# Designing a minibinder against a PilX N-terminal domain protein

The target is the type 4 fimbrial biogenesis protein PilX N-terminal domain-containing protein from a Deltaproteobacteria bacterium.

Target sequence: MTAIGLLSIVLLGTAVGADRATRFTEYSKTAATALTLVQDESEQLMAAAAGSAALAAGAHGDASNPITSTGAAGGTYTRTWTVTSNSPTAGLLSINVQVAWNLYGSDYNVNQVVIRCTSAC

Starting minibinder: DEETIFEIILEIQQIILSIRQLYRLGYRVRRGEISPEEVREASRQIISDIRKHIEELIKALKELA

All the structures and outcomes here are predictions from a model, and none has been measured in an experiment.

## The first helix and the target's aromatic patch

The first trial, F6P/Q21S, gives a poorer predicted binder than the starting design. Both positions lie in the binder's first helix, where F6 nestles against target Y27, A31, W101 and Y108, and Q21 rests on target V114. The variant cannot be placed on the target with confidence. Proline removes an aromatic ring and tends to disrupt helices, making it a plausible culprit, but this trial cannot separate the two substitutions.

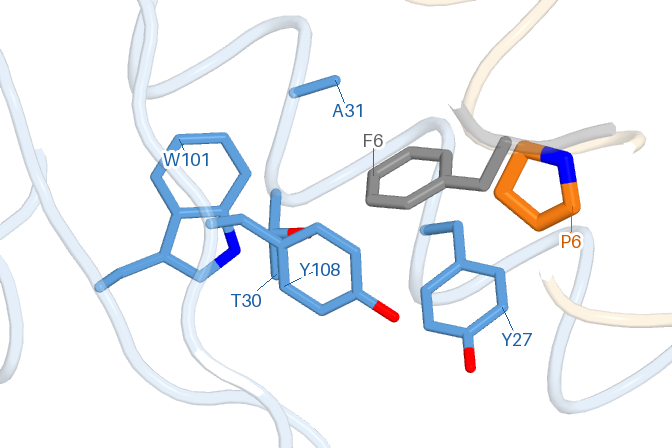
F6P beside target Y27, A31, W101 and Y108, with the old side chain in gray, the new one in orange and target residues in blue. These views use one predicted model apiece and draw its polar contacts as dashes; a bond that most other predictions lack is treated as absent in the text.

E3A scores level with the starting design. Near the beginning of the same helix, E3 hydrogen bonds to target S106, whereas alanine only grazes target Y27 and Y108. That bond appears dispensable, perhaps because water can satisfy the same groups. The lead keeps E3.

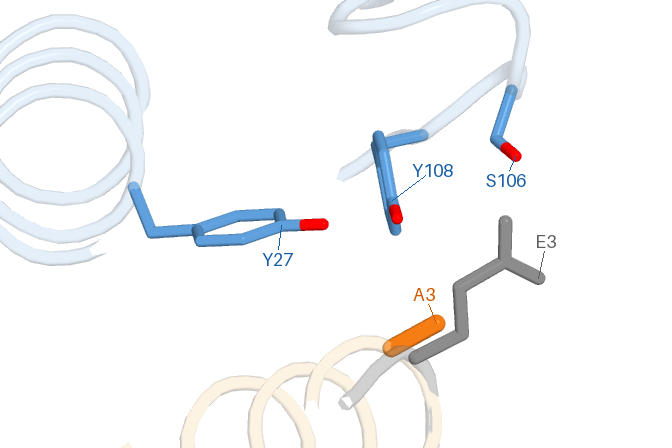
E3A with target Y27, S106 and Y108.

## The second helix at target V113

D49E is predicted to be helpful and becomes the current lead. Both acids lie against V113, on a target strand, and the variant also gains a hydrogen bond from binder Q45 to target S94. Glutamate has an extra methylene and suits helices better than aspartate, which may help this helix settle against the strands.

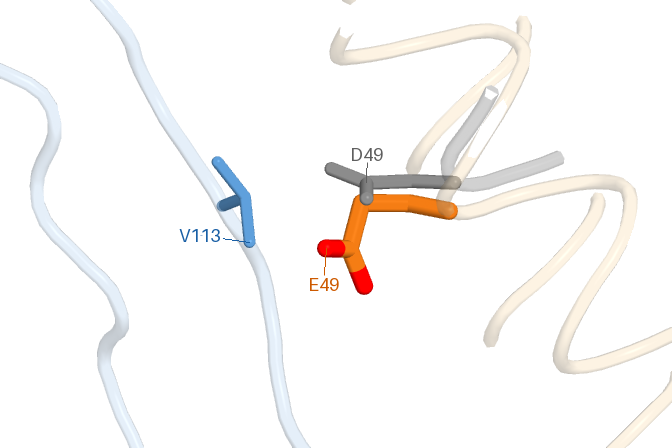
D49E with target V113.

## The margins of the first helix

E7Y makes no real difference to the prediction, so it is left behind. Binder E7 only brushes target Y108, and tyrosine finds no lasting contact. Elsewhere, binder R20 gains a hydrogen bond to target Q39, while binder E2 loses its packing with target R23 and its hydrogen bond to Y27. An aromatic neighbor is evidently no guarantee that a new ring will stack.

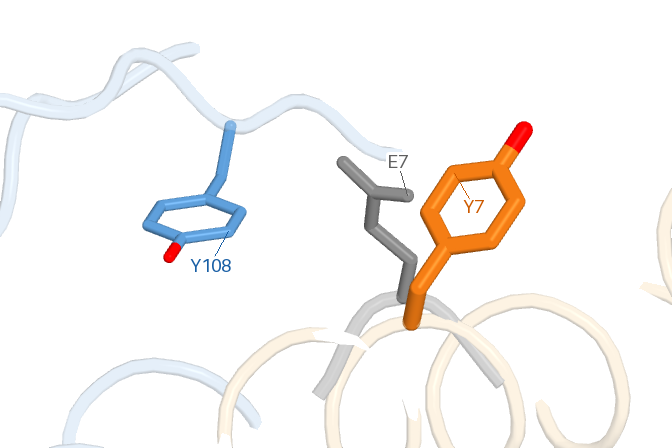
E7Y with target Y108.

R20H is predicted to be harmless, though it offers no gain and is not kept. In the current lead, binder R20 has only a glancing contact with target Q39, and the shorter histidine has no stable partner. This position seems to contribute little.

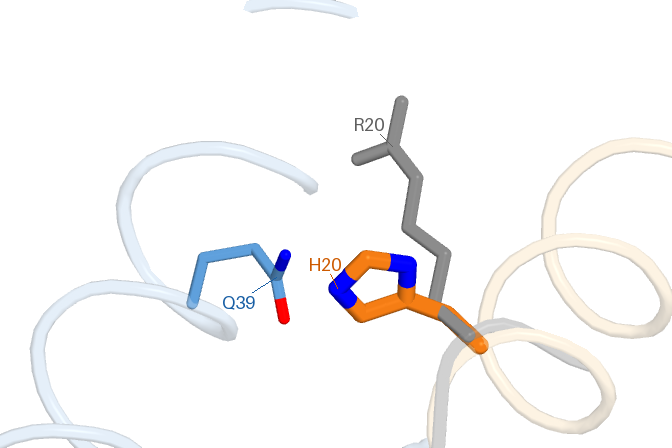
R20H with target Q39.

## Along the target's N111–I115 strand

With I46L, the design scores above the current lead and replaces it. In the binder's second helix, isoleucine scarcely reaches target I115, but leucine packs against it. The two are equal in size, so shape is the likely explanation: leucine branches farther from the backbone, putting its bulk nearer this hydrophobic partner.

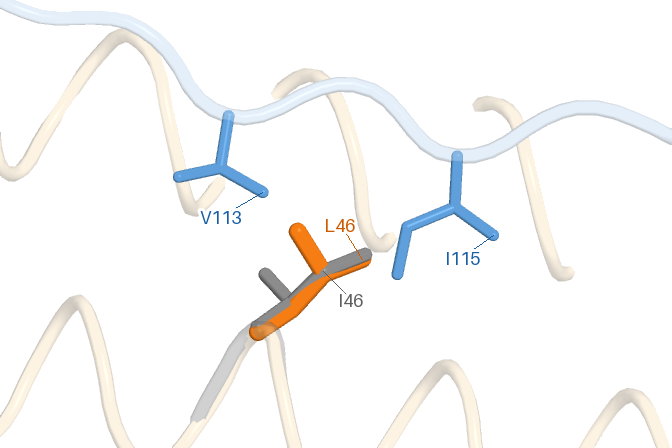
I46L with target V113 and I115.

Q14G yields a much poorer predicted binder. From the first helix, Q14 lies against target V110 and hydrogen bonds to the backbone of target N111. Glycine keeps neither interaction, and its flexibility may also weaken the helix.

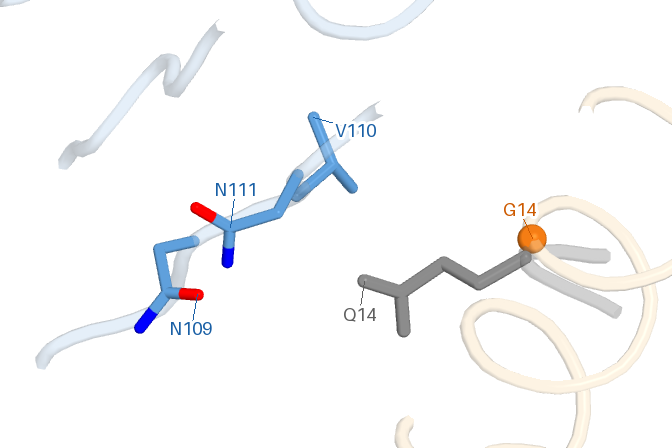
Q14G with target N109, V110 and N111.

Q21S, now on its own, scores below the current lead. Serine exchanges glutamine's packing on target V114 for a hydrogen bond to the backbone of target V113. Binder L46 gains contact with V113, while binder E2 loses its packing with target R23. The new bond apparently does not make up for the longer side chain's fit.

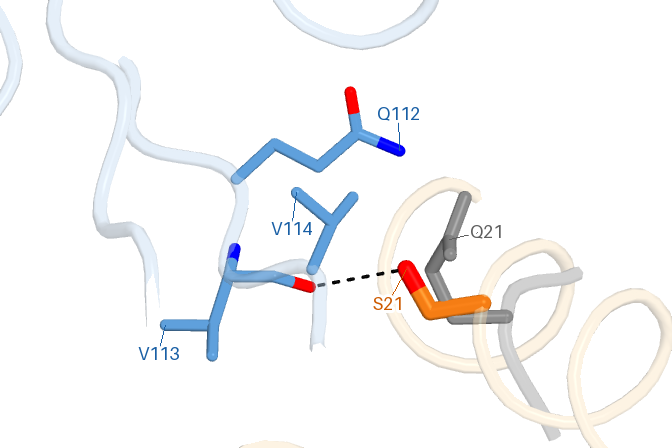
Q21S with target Q112, V113 and V114.

Q21Y is predicted to be harmful. Tyrosine keeps the contact with target V114, reaches target M46 and hydrogen bonds to the backbone of target I115. However, binder L17 loses its packing on target L35, and binder L46 its packing on I115. The ring may be making room for itself at the expense of other contacts, so a busier residue need not mean a better interface.

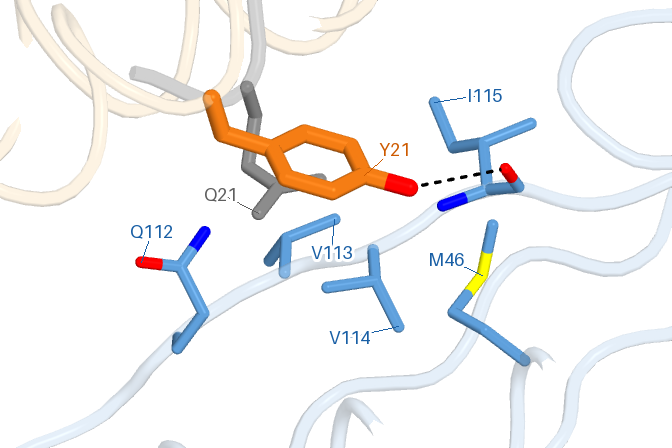
Q21Y with target M46, V113, V114 and I115.

Q45D scores far below the current lead. From the second helix, Q45 spans target P88 and I115 and hydrogen bonds to target S94. Aspartate retains only P88, and neighboring binder L46 also loses its hold on I115. A short, charged side chain is probably ill suited to covering this largely nonpolar surface.

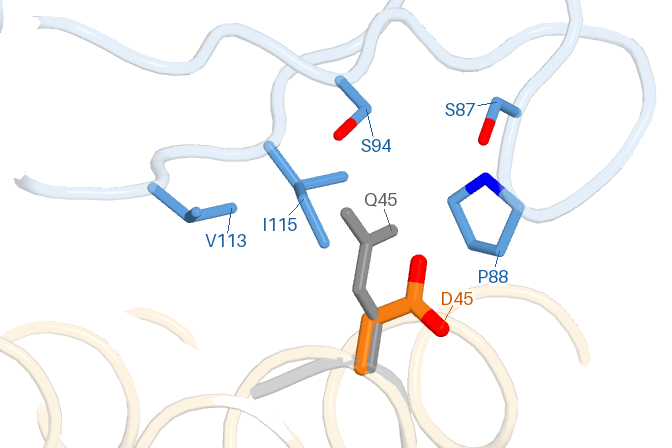
Q45D with target P88, S94 and I115.

## The first helix at target W101 and Y108

L10H/R28K is a far poorer predicted binder, and the current lead stands. Binder L10 sits against target A31, W101 and Y108, while binder R28 merely skims target I115, R116, C117 and C121. No reliable bound arrangement emerges for the variant. Putting polar histidine into a hydrophobic patch looks more disruptive than exchanging positive charges at the rim, but neither is tested alone.

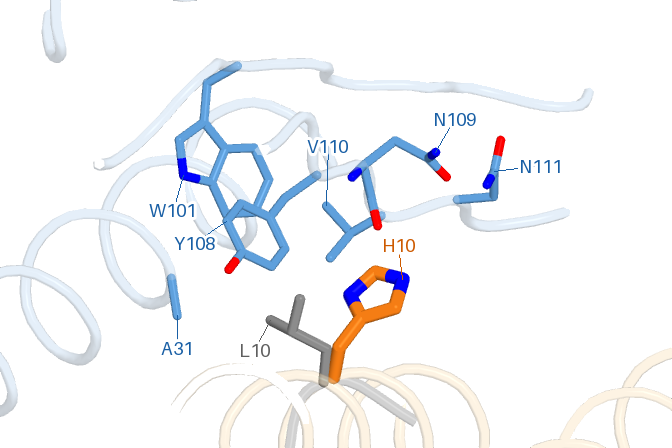
L10H with target A31, W101 and Y108, the variant overlaid on the earlier design's pose.

## The second helix between target P88 and I115

A42S/Q45M is a better predicted binder and takes over as the current lead. Binder A42 packs against target I115, whereas serine only lightly touches P88, L92 and I115. M45 gives up glutamine's hydrogen bond but lies across target P88, S94, V113 and I115.

New hydrogen bonds also link binder E37 to target T89, and binder E49 and H53 to target N111, although binder L17 loses contact with target L35. Long, flexible, nonpolar methionine seems well matched to this surface, but the gain belongs to the pair.

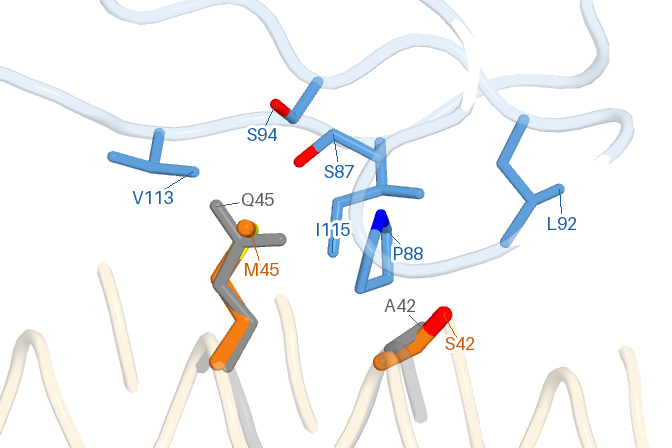
Q45M and A42S with target P88, L92, S94, V113 and I115.

## The middle of the first helix

Q14R is predicted to be very harmful. Arginine hydrogen bonds to the backbone of target N109, abandoning glutamine's contacts with V110 and the N111 backbone. Binder L17 regains target L35, but binder E3, L10 and M45 lose packing on target Y108, A31 and V113, respectively. Together with the glycine result, this suggests that the site needs glutamine's particular reach and amide group.

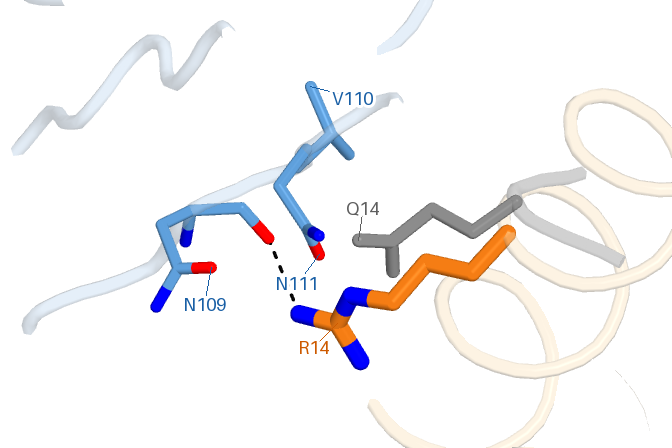
Q14R with target N109, V110 and N111.

Tried on the updated lead, Q21S again gives a poorer predicted binder. Serine once more trades target V114 for a bond to the V113 backbone. This time binder E37 loses its bond to target T89, and binder M45 its packing on V113. Since both serine and tyrosine add a backbone bond yet fall short, glutamine's intermediate size may be what matters.

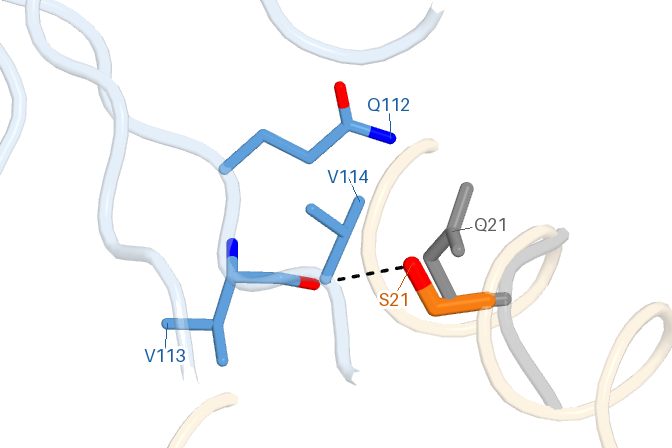
Q21S with target Q112, V113 and V114.

L17T/E41D scores below the current lead. Binder L17 fits against target Q39 and Q112, which the smaller threonine hardly reaches. In the second helix, D41 preserves E41's contacts with target P88 and T89. The lost packing points toward position 17, although a cost from aspartate cannot be excluded.

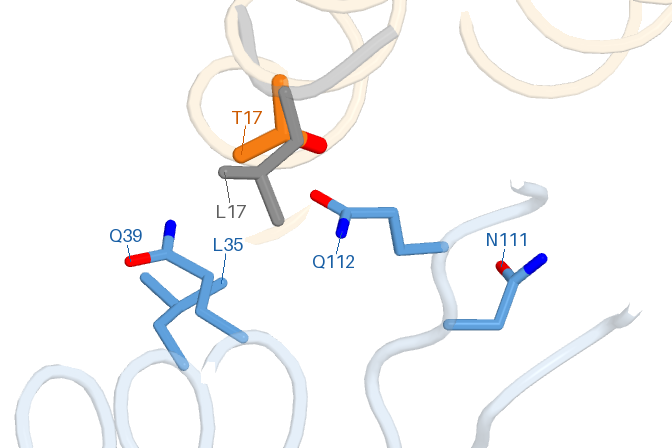
L17T with target Q39, N111 and Q112.

L17Y produces a much poorer predicted binder. Tyrosine still packs against target Q39 and Q112 and adds a hydrogen bond to Q112. Yet binder E2, E3 and R24 lose their packing on target Y27, Y108 and M46, respectively. Losses on both sides of the substitution suggest that the larger ring shifts the whole helix.

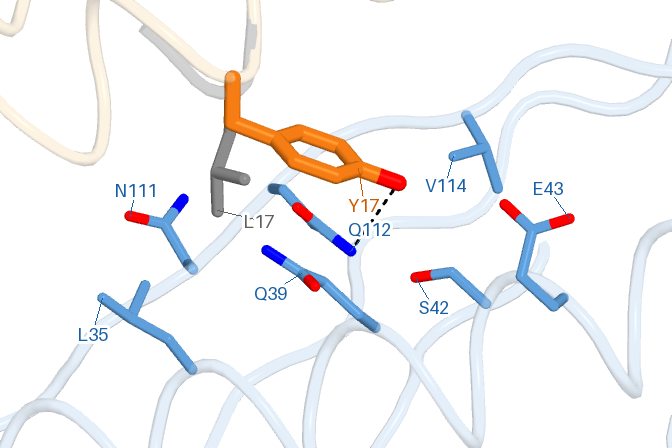
L17Y with target L35, Q39 and Q112.

## The rim at target D107 and Y108

E7R scores above the current lead and is kept. Where binder E7 only brushes target Y108, arginine packs against it and hydrogen bonds to the backbone of target D107. Its long, flexible chain and hydrogen-bond donors probably allow a fit that neither glutamate nor tyrosine achieves. A positive charge may also suit the neighborhood of acidic D107, although no salt bridge is seen.

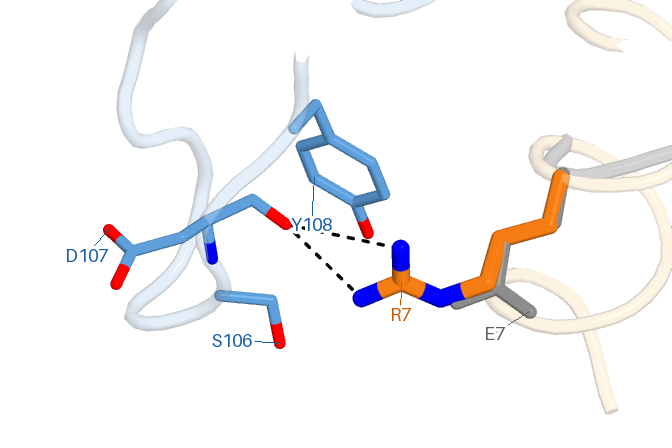
E7R with target S106, D107 and Y108.

## What this target wants

The best design carries E7R/A42S/Q45M/I46L/D49E. It scores far above the starting design, and its interface is predicted with confidence.

Final sequence: DEETIFRIILEIQQIILSIRQLYRLGYRVRRGEISPEEVRESSRMLISEIRKHIEELIKALKELA

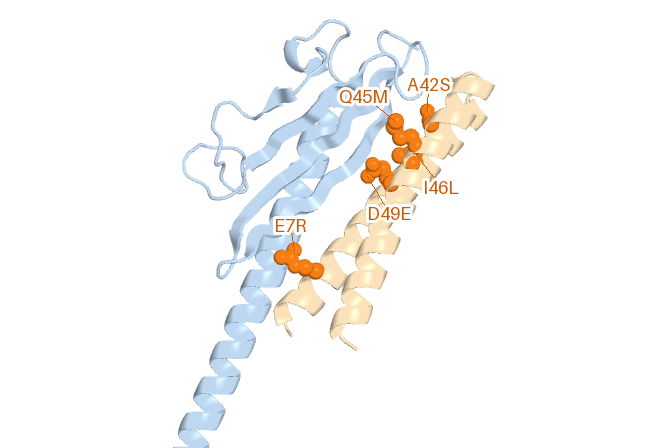
The final complex, with the target in pale blue, the binder in pale orange and side chains that differ from the start as orange spheres.

On the binder's first helix, the predictions favor hydrophobic F6 and L10 against the target patch formed by A31, W101 and Y108, though both were changed only in paired substitutions. They favor arginine at position 7 beside target D107 and Y108, glutamine at 14 for target V110 and the N111 backbone, leucine at 17 against target Q39 and Q112, and glutamine at 21 on target V114. Binder E2 forms salt bridges with target R20 and R23, and binder R24 with target E43, but their importance is untested. Binder positions 3 and 20 each tolerate the one replacement tried.

On the second helix, the predictions favor side chains that reach the target's V113 and I115: methionine at 45, tested together with serine at 42, leucine at 46 and glutamate at 49.

They disfavor aspartate at binder position 45, glycine or arginine at 14, serine at 21, and tyrosine at 17 or 21. Proline at 6, histidine at 10 and threonine at 17 are also suspect, on evidence from pairs. Above all, the predictions favor side chains that fit without disturbing the rest of the interface, since a new hydrogen bond repeatedly fails to compensate for lost packing.